The starting design is a nanobody modelled against the bacterial outer-membrane lipoprotein carrier protein.

Target: MNRTLRSHGRSWPGLARWFGGCVLALTLTTAPDALAGVRAQLEAFAEGLDSLTGRFEQITVDETGRVVEEASGRLEYLAPNRFRWDYEVPFPQQIVADGERLWHYDESLEQVTVRPQPAPEQSPLLVMMQPELLERYYRLAADDERSVLEFVPLDESADFERARLHFDDGVPGRLEFTDSFGQQTRIELLSLQRNPGLPADRFSFEVPDGIDLLEGY

Starting nanobody: QVQLQESGGGLVQAGGSLRLSCAASGRTDSIQYMGWFRQAPGTEREFVAAIRRSDGGTYYADSVKGRFTISIDKAKNTVYLQMNSLKPEDTAVYYCAAFRPRPLLGNLYYWGQGTQVTVSS

Structure prediction before any mutation:
């Protein structure tokens, strides 16, 4: 680096020195966590996340664009692998992952189904909370200008063909899925609250009296 | 509770036809799809066909498209799989399924007991 005037990789006179001082500040600002890609936004959202609450609104359309389901309810998460997904409208359903088992109470069917909880990498919800799994088990495409992360399961037997996670200022705002039946599901994530403190018993499930329990695989 | 009972399996020569039936009983109000999966020995269970209960929309695996037809009799809560131009590679246990897709949370299927289809060459 003895090019002297040629070593301008480098302090340009006034600009480079101003750039030198301001560049430390500017390169810190232009190493752009505020403008960071959606992968970095997901990582920042998941960092230090112990619990999460919120609401959701779901719409599912078929391949012709016709609405086949509208639903809404509440979601709760407790790190690393417990969640509750409560459909409230129009038909109540409780989906509870207790860390070992996945419980599904469908009040319309008057049935509870239980199976071993899938590994975290097989759950898009848990992968969103543990983004280190995404690059291992999914093909990723980032659209940083639209703040969208697309992920496609590497496992061809997965229940969906692709998913899109949309961010609003570093916070997940919408999930979109394309399933194997040509249906598209959009889930708006609303009123998310990080680390609200949740009792662990929110993630336990007891079979209601008079309801049959079916074990699944 | 949902119970599914298949019938109509059997032995048939290549090029032949079979019709499978699956009767659903119990509470079926929230089931969105009914359909068929199959499993040959040493393989994973694979999708064959499904029908959406609300409007009769149909879906087929590429391997059976044009040869198999799914239909529903809503009054009997029964789905049918008409299998034509059968090939030896169609040999499998055929399972009726009822389900509602849940991509975020994983699909839950209600399964029948299965019916054997054997296609001889």
């Amino acid at each position: 680096m003895n090019r002297t005037l040629r070593s301008h990789g480098r302090s340009w006179p006034g600009l480079a020195r101003w750039f030198g001082g301001c560049v430390l500040a500017l390169t810190l600002t232009t190493a752009p966590d505020a403008l960071a890609g959606v992968r970095a936004q997901l990582e920042a959202f998941a960092e230090g996340l112990d619990s999460l609450t919120g609401r959701f609104e779901q719409i599912t359309v078929d391949e012709t664009g016709r609405v086949v389901e509208e639903a809404s309810g509440r979601l709760e998460y407790l790190a690393p692998n417990r969640f509750r997904w409560d459909y409230e409208v129009p038909f109540p359903q409780q989906i509870v992952a207790d860390g070992e088992r996945l419980w599904h109470y469908d009040e319309s069917l008057e049935q509870v189904t239980v199976r071993p909880q899938p590994a975290p990498e097989q759950s898009p919800l848990l992968v969103m909370m543990q983004p280190e799994l995404l690059e291992r088990y999914y093909r990723l495409a980032a659209d940083d200008e639209r703040s969208v992360l697309e992920f496609v399961p590497l496992d061809e037997s997965a229940d969906f063909e692709r998913a899109r996670l949309h961010f609003d200022d570093g916070v997940p705002g919408r999930l979109e899925f394309t399933d194997s039946f040509g249906q598209q599901t959009r889930i708006e994530l609303l009123s998310l609250q990080r680390n609200p403190g949740l009792p662990a018993d929110r993630f336990s499930f007891e079979v209601p009296d008079g309801i049959d329990l079916l074990e699944g695989y | 509770q949902v119970q599914l009972q298949e019938s109509g399996g059997g032995l048939v020569q290549a090029g032949g036809s079979l019709r499978l039936s699956c009767a659903a009983s119990g509470r079926t109000d929230s089931i969105q799809y009914m359909g068929w999966f199959r499993q040959a020995p040493g393989t994973e269970r694979e999708f064959v066909a499904a029908i959406r209960r609300s409007d009769g929309g149909t879906y087929y695996a590429d391997s059976v498209k044009g040869r198999f037809t799914i239909s529903i009799d809503k009054a009997k809560n029964t789905v049918y799989l008409q299998m034509n131009s059968l090939k030896p590679e169609d040999t499998a246990v055929y399972y009726c399924a009822a389900f509602r897709p849940r991509p975020l949370l994983g699909n839950l299927y209600y399964w029948g007991q299965g019916t054997q289809v054997t296609v001889s060459s």

Numbering runs sequentially along each chain, without an antibody scheme. The binder's CDR3 loop sets Leu104 and Leu105 against a hydrophobic target surface that includes Phe83, Trp85, Ile95 and Phe177. Binder residues Phe47, Ala50, Tyr59 and Phe99 gather around target Phe181, while binder Arg52 pairs with target Asp62 and Glu63.

All structures and binding effects here are computed, and only experiments could confirm them. Swapped residues are always the binder's, and the partners they touch are the target's.

## Step 1: Positions 29, 105 and 107

The swaps are Asp29 to Ser, Leu105 to Phe and Asn107 to Asp. Asp29 has no lasting contact, Leu105 lies against Phe83, Trp85 and Ile95, and Asn107 hydrogen-bonds through its backbone to Asp159.

Together they are predicted to stabilize the complex greatly, and all are kept. In a shifted pose, Ser29 hydrogen-bonds to Gln111, Phe105 additionally reaches Tyr87, Leu102 and Leu125, and Asp107 adds a backbone bond to Arg115. The larger ring plausibly fills the hydrophobic surface better, though no swap can be credited alone.

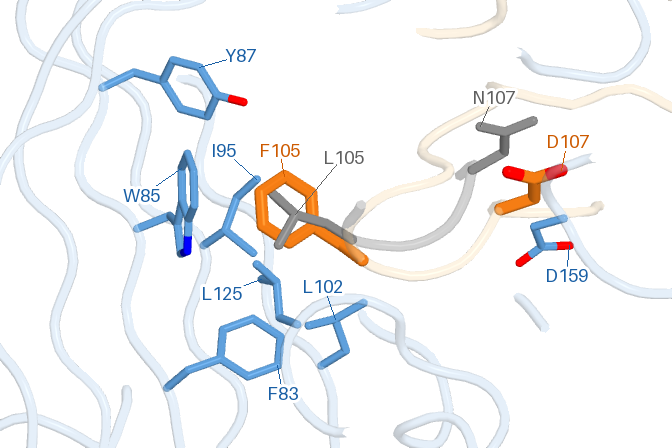
Leu105 to Phe and Asn107 to Asp, old side chains gray and new ones orange, with target residues including Trp85, Tyr87 and Asp159 in blue. Dashes in these pictures mark polar contacts in a single prediction; the text follows the consensus of the predictions, so the two can differ.

## Step 2: Positions 102, 105 and 108

Next come Arg102 to Met, Phe105 to Leu and Leu108 to Arg. Arg102 hydrogen-bonds to His104, Phe105 occupies the hydrophobic patch, and Leu108 rests on Thr113, Arg115 and Gly216.

The prediction is a large destabilization, with no reliable placement of the binder. Losing the ring or bringing positive charge beside target Arg115 could each contribute.

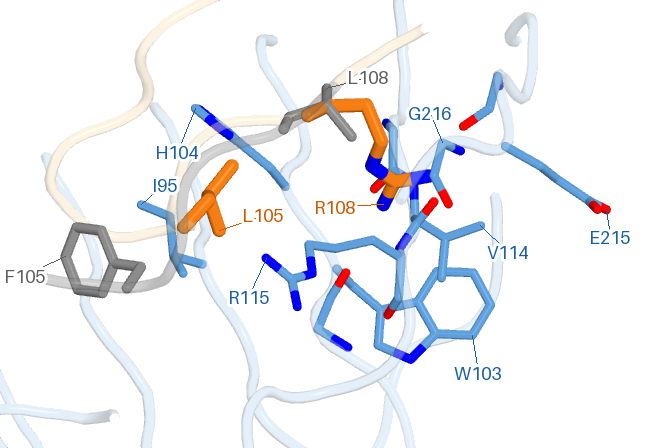
Phe105 to Leu and Leu108 to Arg, overlaid on the earlier pose near target Ile95, Thr113 and Arg115.

## Step 3: Positions 103 and 108

This step tries Pro103 to Ile and Leu108 to Trp. Pro103 touches Phe177, and Leu108 lies along Thr113, Arg115 and Gly216.

The pair is predicted to destabilize the complex severely, and the binder's position becomes uncertain. Proline may be shaping the loop, or tryptophan may be too bulky.

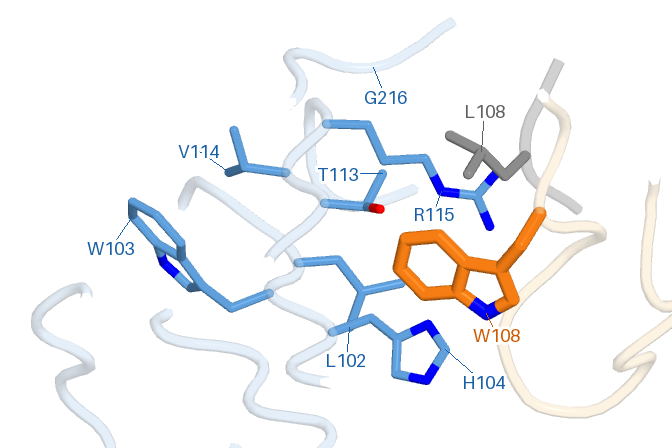
Leu108 to Trp, with target His104, Thr113 and Arg115.

## Step 4: Positions 50 and 106

The swaps are Ala50 to Leu and Gly106 to Asn. Ala50 only grazes Phe181, as Gly106 does Leu102, Arg115, Pro118 and Asp159.

A strong destabilization is predicted. Leu50 presses on Phe181, and Asn106 hydrogen-bonds to Arg115, Gln122 and Asp159, but the pose moves and binder Arg27 loses its salt bridge to target Asp212. Larger side chains may gain local contacts by displacing the binder.

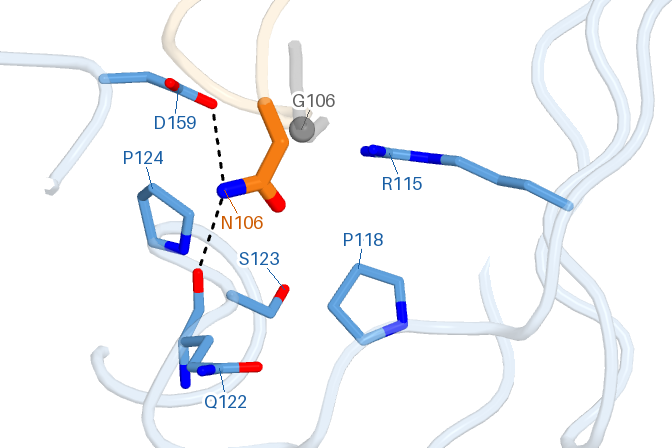
Gly106 to Asn, with target Arg115, Gln122 and Asp159.

## Step 5: Position 27

Here the swap is Arg27 to Tyr. The arginine forms a salt bridge with Asp212, leans on Leu214 and hydrogen-bonds to the backbone of Leu109.

This alone is predicted to destabilize the complex greatly. Tyr27 merely brushes Leu109, and the pose shifts. A neutral ring cannot replace the charge pair, which probably anchors CDR1.

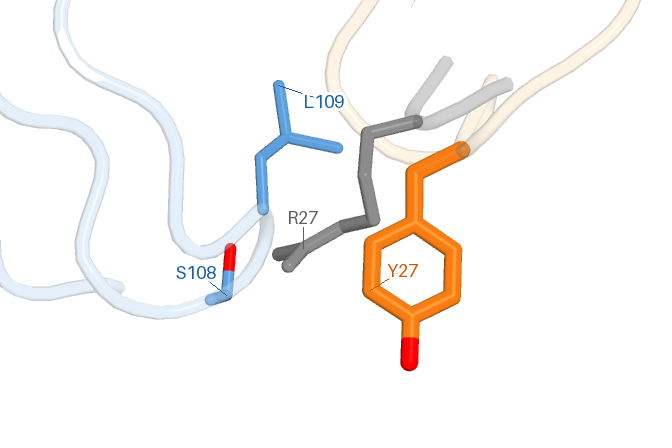
Arg27 to Tyr near target Ser108 and Leu109, with the old binder overlaid on the new pose.

## Step 6: Position 30

The single swap is Ser30 to Gly, removing a side chain in faint contact with Leu109 and Gln111.

The complex is predicted to be much less stable. Gly30 has no persistent partner, the binder shifts, and the bridge from binder Arg27 to target Asp212 disappears. Added loop flexibility is possible, but serine's own contacts do not explain so large a loss.

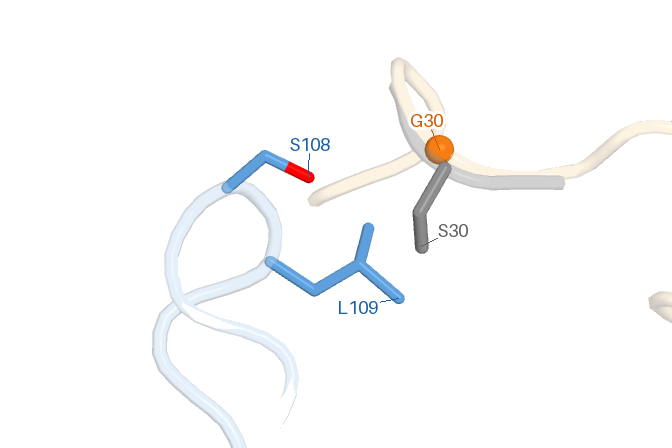
Ser30 to Gly near target Ser108 and Leu109, with the old binder overlaid on the new pose.

## Step 7: Positions 30 and 101

Ser30 to Gly now comes with Pro101 to Lys. Ser30 skims Leu109 and Gln111, while Pro101 sits against Phe181.

These swaps are predicted to stabilize the complex, and both enter the best design so far. Gly30 keeps the faint contacts, and Lys101 reaches Asp179 as well as Phe181. Since Gly30 alone fares badly, lysine probably supplies the gain, laying its hydrocarbon stem by a ring and its charge near an acid.

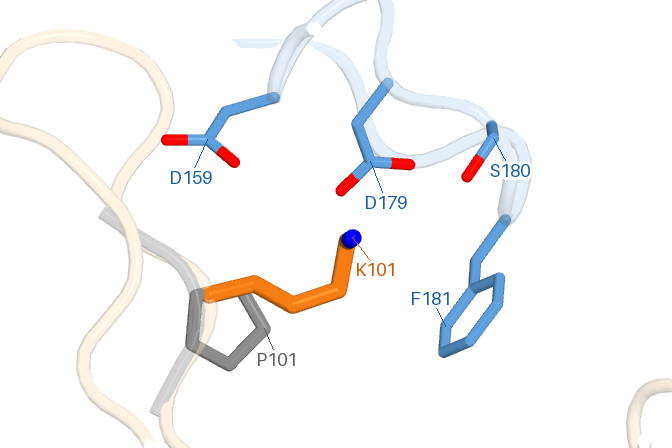
Pro101 to Lys, with target Asp179 and Phe181.

## Step 8: Position 107

This step makes the swap Asp107 to Ala. The aspartate's backbone hydrogen-bonds to Arg115 and Asp159, although its charge lies near that of Asp159.

The change is predicted to destabilize the complex. Ala107 retains only slight contact with either partner. Despite the like charges, the short polar side chain may help hold the backbone in bonding position.

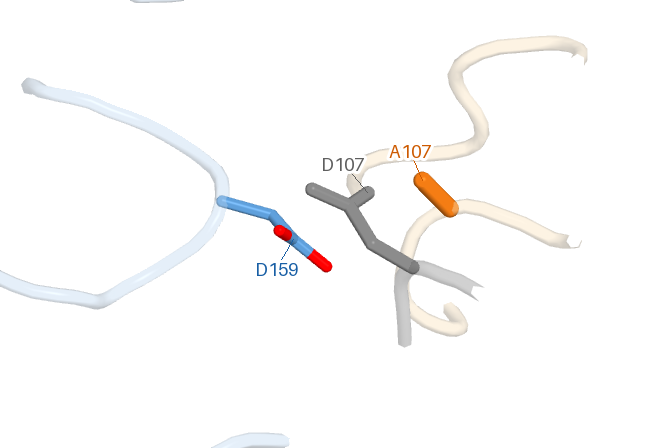
Asp107 to Ala beside target Asp159.

## Step 9: Position 104

The swap is Leu104 to Pro, where leucine contacts Trp85, Leu125, Phe177 and Ile187.

Stabilization is predicted, and the proline is carried forward. It gives up Trp85 but keeps the other partners. Binder Lys101 now forms a salt bridge with target Asp179, and binder Arg102 gains a hydrogen bond to target Thr113. Proline restricts the backbone, so it may set the loop in a shape that suits its neighbors.

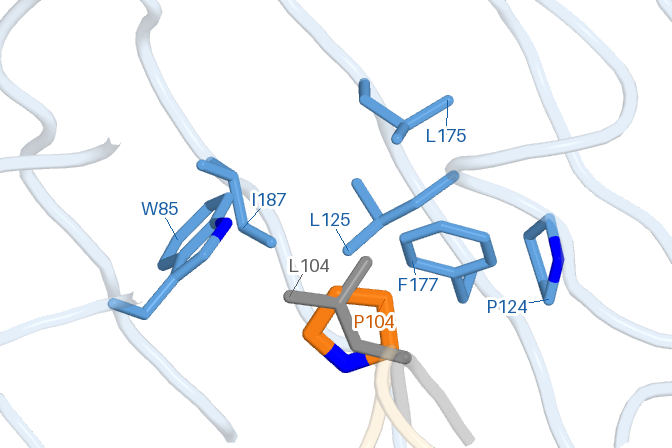
Leu104 to Pro, with target Trp85, Leu125, Phe177 and Ile187.

## Step 10: Position 105

Phe105 to Tyr adds a hydroxyl to the ring nestled among Phe83, Trp85, Tyr87, Ile95 and Leu125.

It is predicted to destabilize the complex sharply. Tyr105 hydrogen-bonds to Tyr87 and touches His104, but leaves Leu125 as the pose shifts. The new bond probably cannot repay the cost of fitting a polar group into this hydrophobic site.

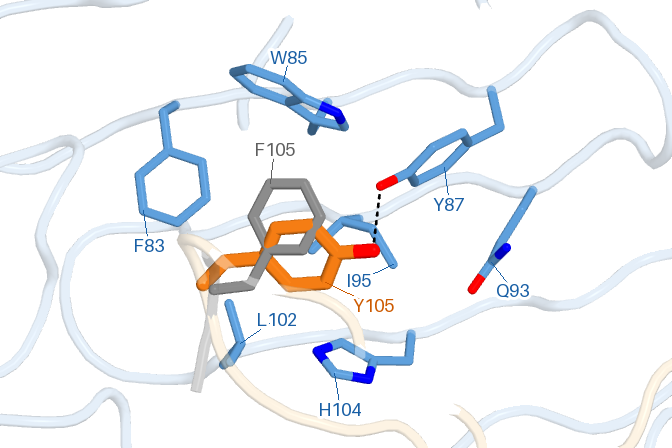
Phe105 to Tyr, with target Phe83, Trp85, Tyr87 and His104.

## Step 11: Positions 33 and 109

The swaps are Tyr33 to Arg and Tyr109 to Trp. Tyr33 rests on Phe181, and Tyr109 shares a backbone hydrogen bond with Tyr217.

A large destabilization is predicted, with the binder in a different pose. Arg33 finds no steady partner, and Trp109 scarcely reaches Thr113 and Tyr217. Either lost aromatic packing or added bulk could be responsible.

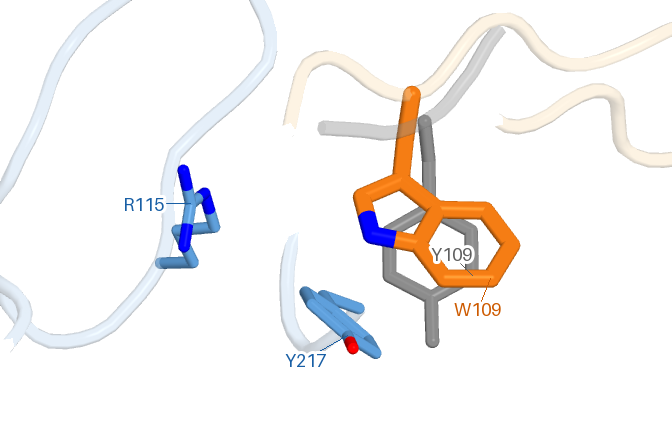
Tyr109 to Trp near target Arg115 and Tyr217, with the old binder overlaid on the new pose.

## Step 12: Positions 105 and 110

This step combines Phe105 to Leu with Tyr110 to Asn. Phe105 sits in the hydrophobic patch, and Tyr110 covers Leu214, Glu215 and Gly216.

The combination is predicted to destabilize the complex heavily, leaving no dependable pose. Both swaps remove a ring that packs against the target, but their effects cannot be separated.

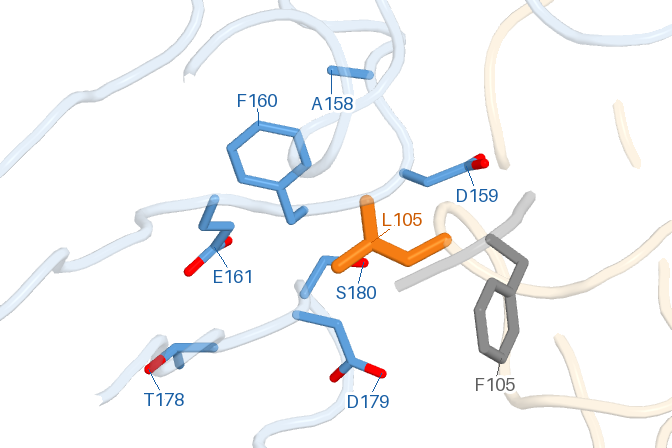
Phe105 to Leu, overlaid on the earlier pose near target Asp159, Phe160 and Asp179.

## Step 13: Positions 55, 100 and 102

The swaps are Asp55 to Asn, Arg100 to Ala and Arg102 to Asn. Asp55 pairs with Arg66, Arg100 pairs with Asp106, and Arg102 hydrogen-bonds to His104 and Thr113.

The complex is predicted to lose stability. None of the replacements holds a steady contact, suggesting that these charged residues contribute as a group.

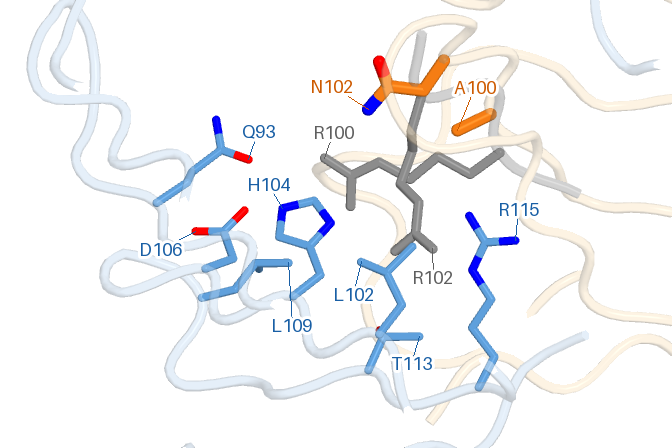
Arg100 to Ala and Arg102 to Asn, with target His104, Asp106 and Thr113.

## Step 14: Positions 33, 102 and 109

Now come Tyr33 to Phe, Arg102 to Phe and Tyr109 to Leu. The old residues meet Phe181, His104 and Thr113, and the Tyr217 backbone, respectively.

The set is predicted to destabilize the complex. Phe33 and Leu109 preserve their contacts, while Phe102 trades hydrogen bonds for packing on Ile95 and His104. Binder Arg100 and Lys101 also lose their salt bridges, so a weakened polar network is a plausible cause.

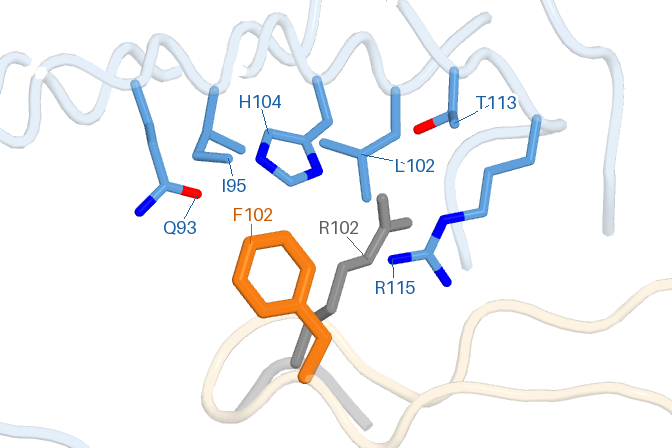
Arg102 to Phe, with target Ile95, His104 and Thr113.

## Step 15: Positions 33, 55 and 107

The swaps are Tyr33 to Phe, Asp55 to Phe and Asp107 to Glu. Tyr33 contacts Phe181, Asp55 pairs with Arg66, and Asp107 makes backbone bonds to Arg115 and Asp159.

A major destabilization is predicted. The pose shifts, neither phenylalanine keeps a partner, and Glu107 only brushes Arg115. The lost salt bridge and the longer acid may both matter.

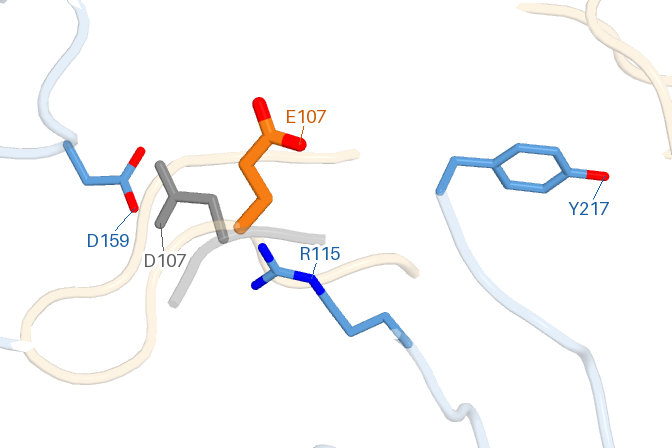
Asp107 to Glu, with target Arg115, Asp159 and Tyr217.

## What the target wants

The best design overall comes from step 9, carrying Ser29, Gly30, Lys101, Pro104, Phe105 and Asp107. It is predicted to form a far more stable complex than the start, with a confidently modelled interface.

Final nanobody: QVQLQESGGGLVQAGGSLRLSCAASGRTSGIQYMGWFRQAPGTEREFVAAIRRSDGGTYYADSVKGRFTISIDKAKNTVYLQMNSLKPEDTAVYYCAAFRKRPPFGDLYYWGQGTQVTVSS

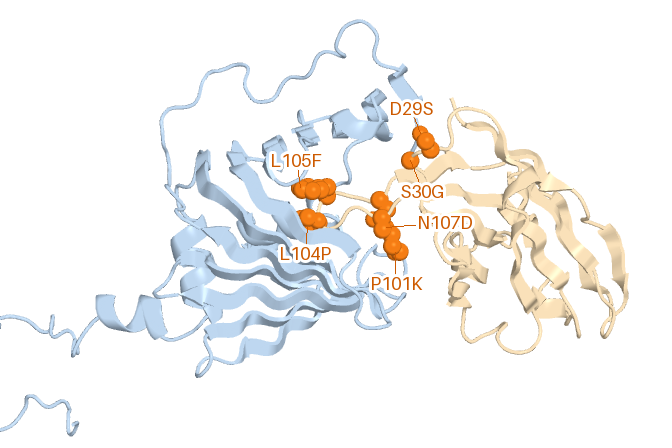
The final complex, target pale blue and binder pale orange, with side chains that differ from the start as orange spheres.

The predictions favor a hydrophobic CDR3 tip, with phenylalanine at binder position 105 against target Phe83, Trp85 and Tyr87, and proline at 104 against target Leu125, Phe177 and Ile187. Around it, they favor binder Arg27 opposite target Asp212, binder Lys101 opposite target Asp179, and aspartate at binder 107 for its backbone bonds.

Evidence from combined swaps, which is less certain, supports keeping the binder's aromatic residues around target Phe181, its charged Asp55, Arg100 and Arg102, and its Leu108 and Tyr110.

In the binder, the predictions argue against a hydroxyl on the ring at 105, tyrosine at 27, alanine at 107, glycine at 30 without Lys101, and enlarging 50 and 106 together. New hydrogen bonds are no guarantee of a gain when the pose shifts and established contacts are lost.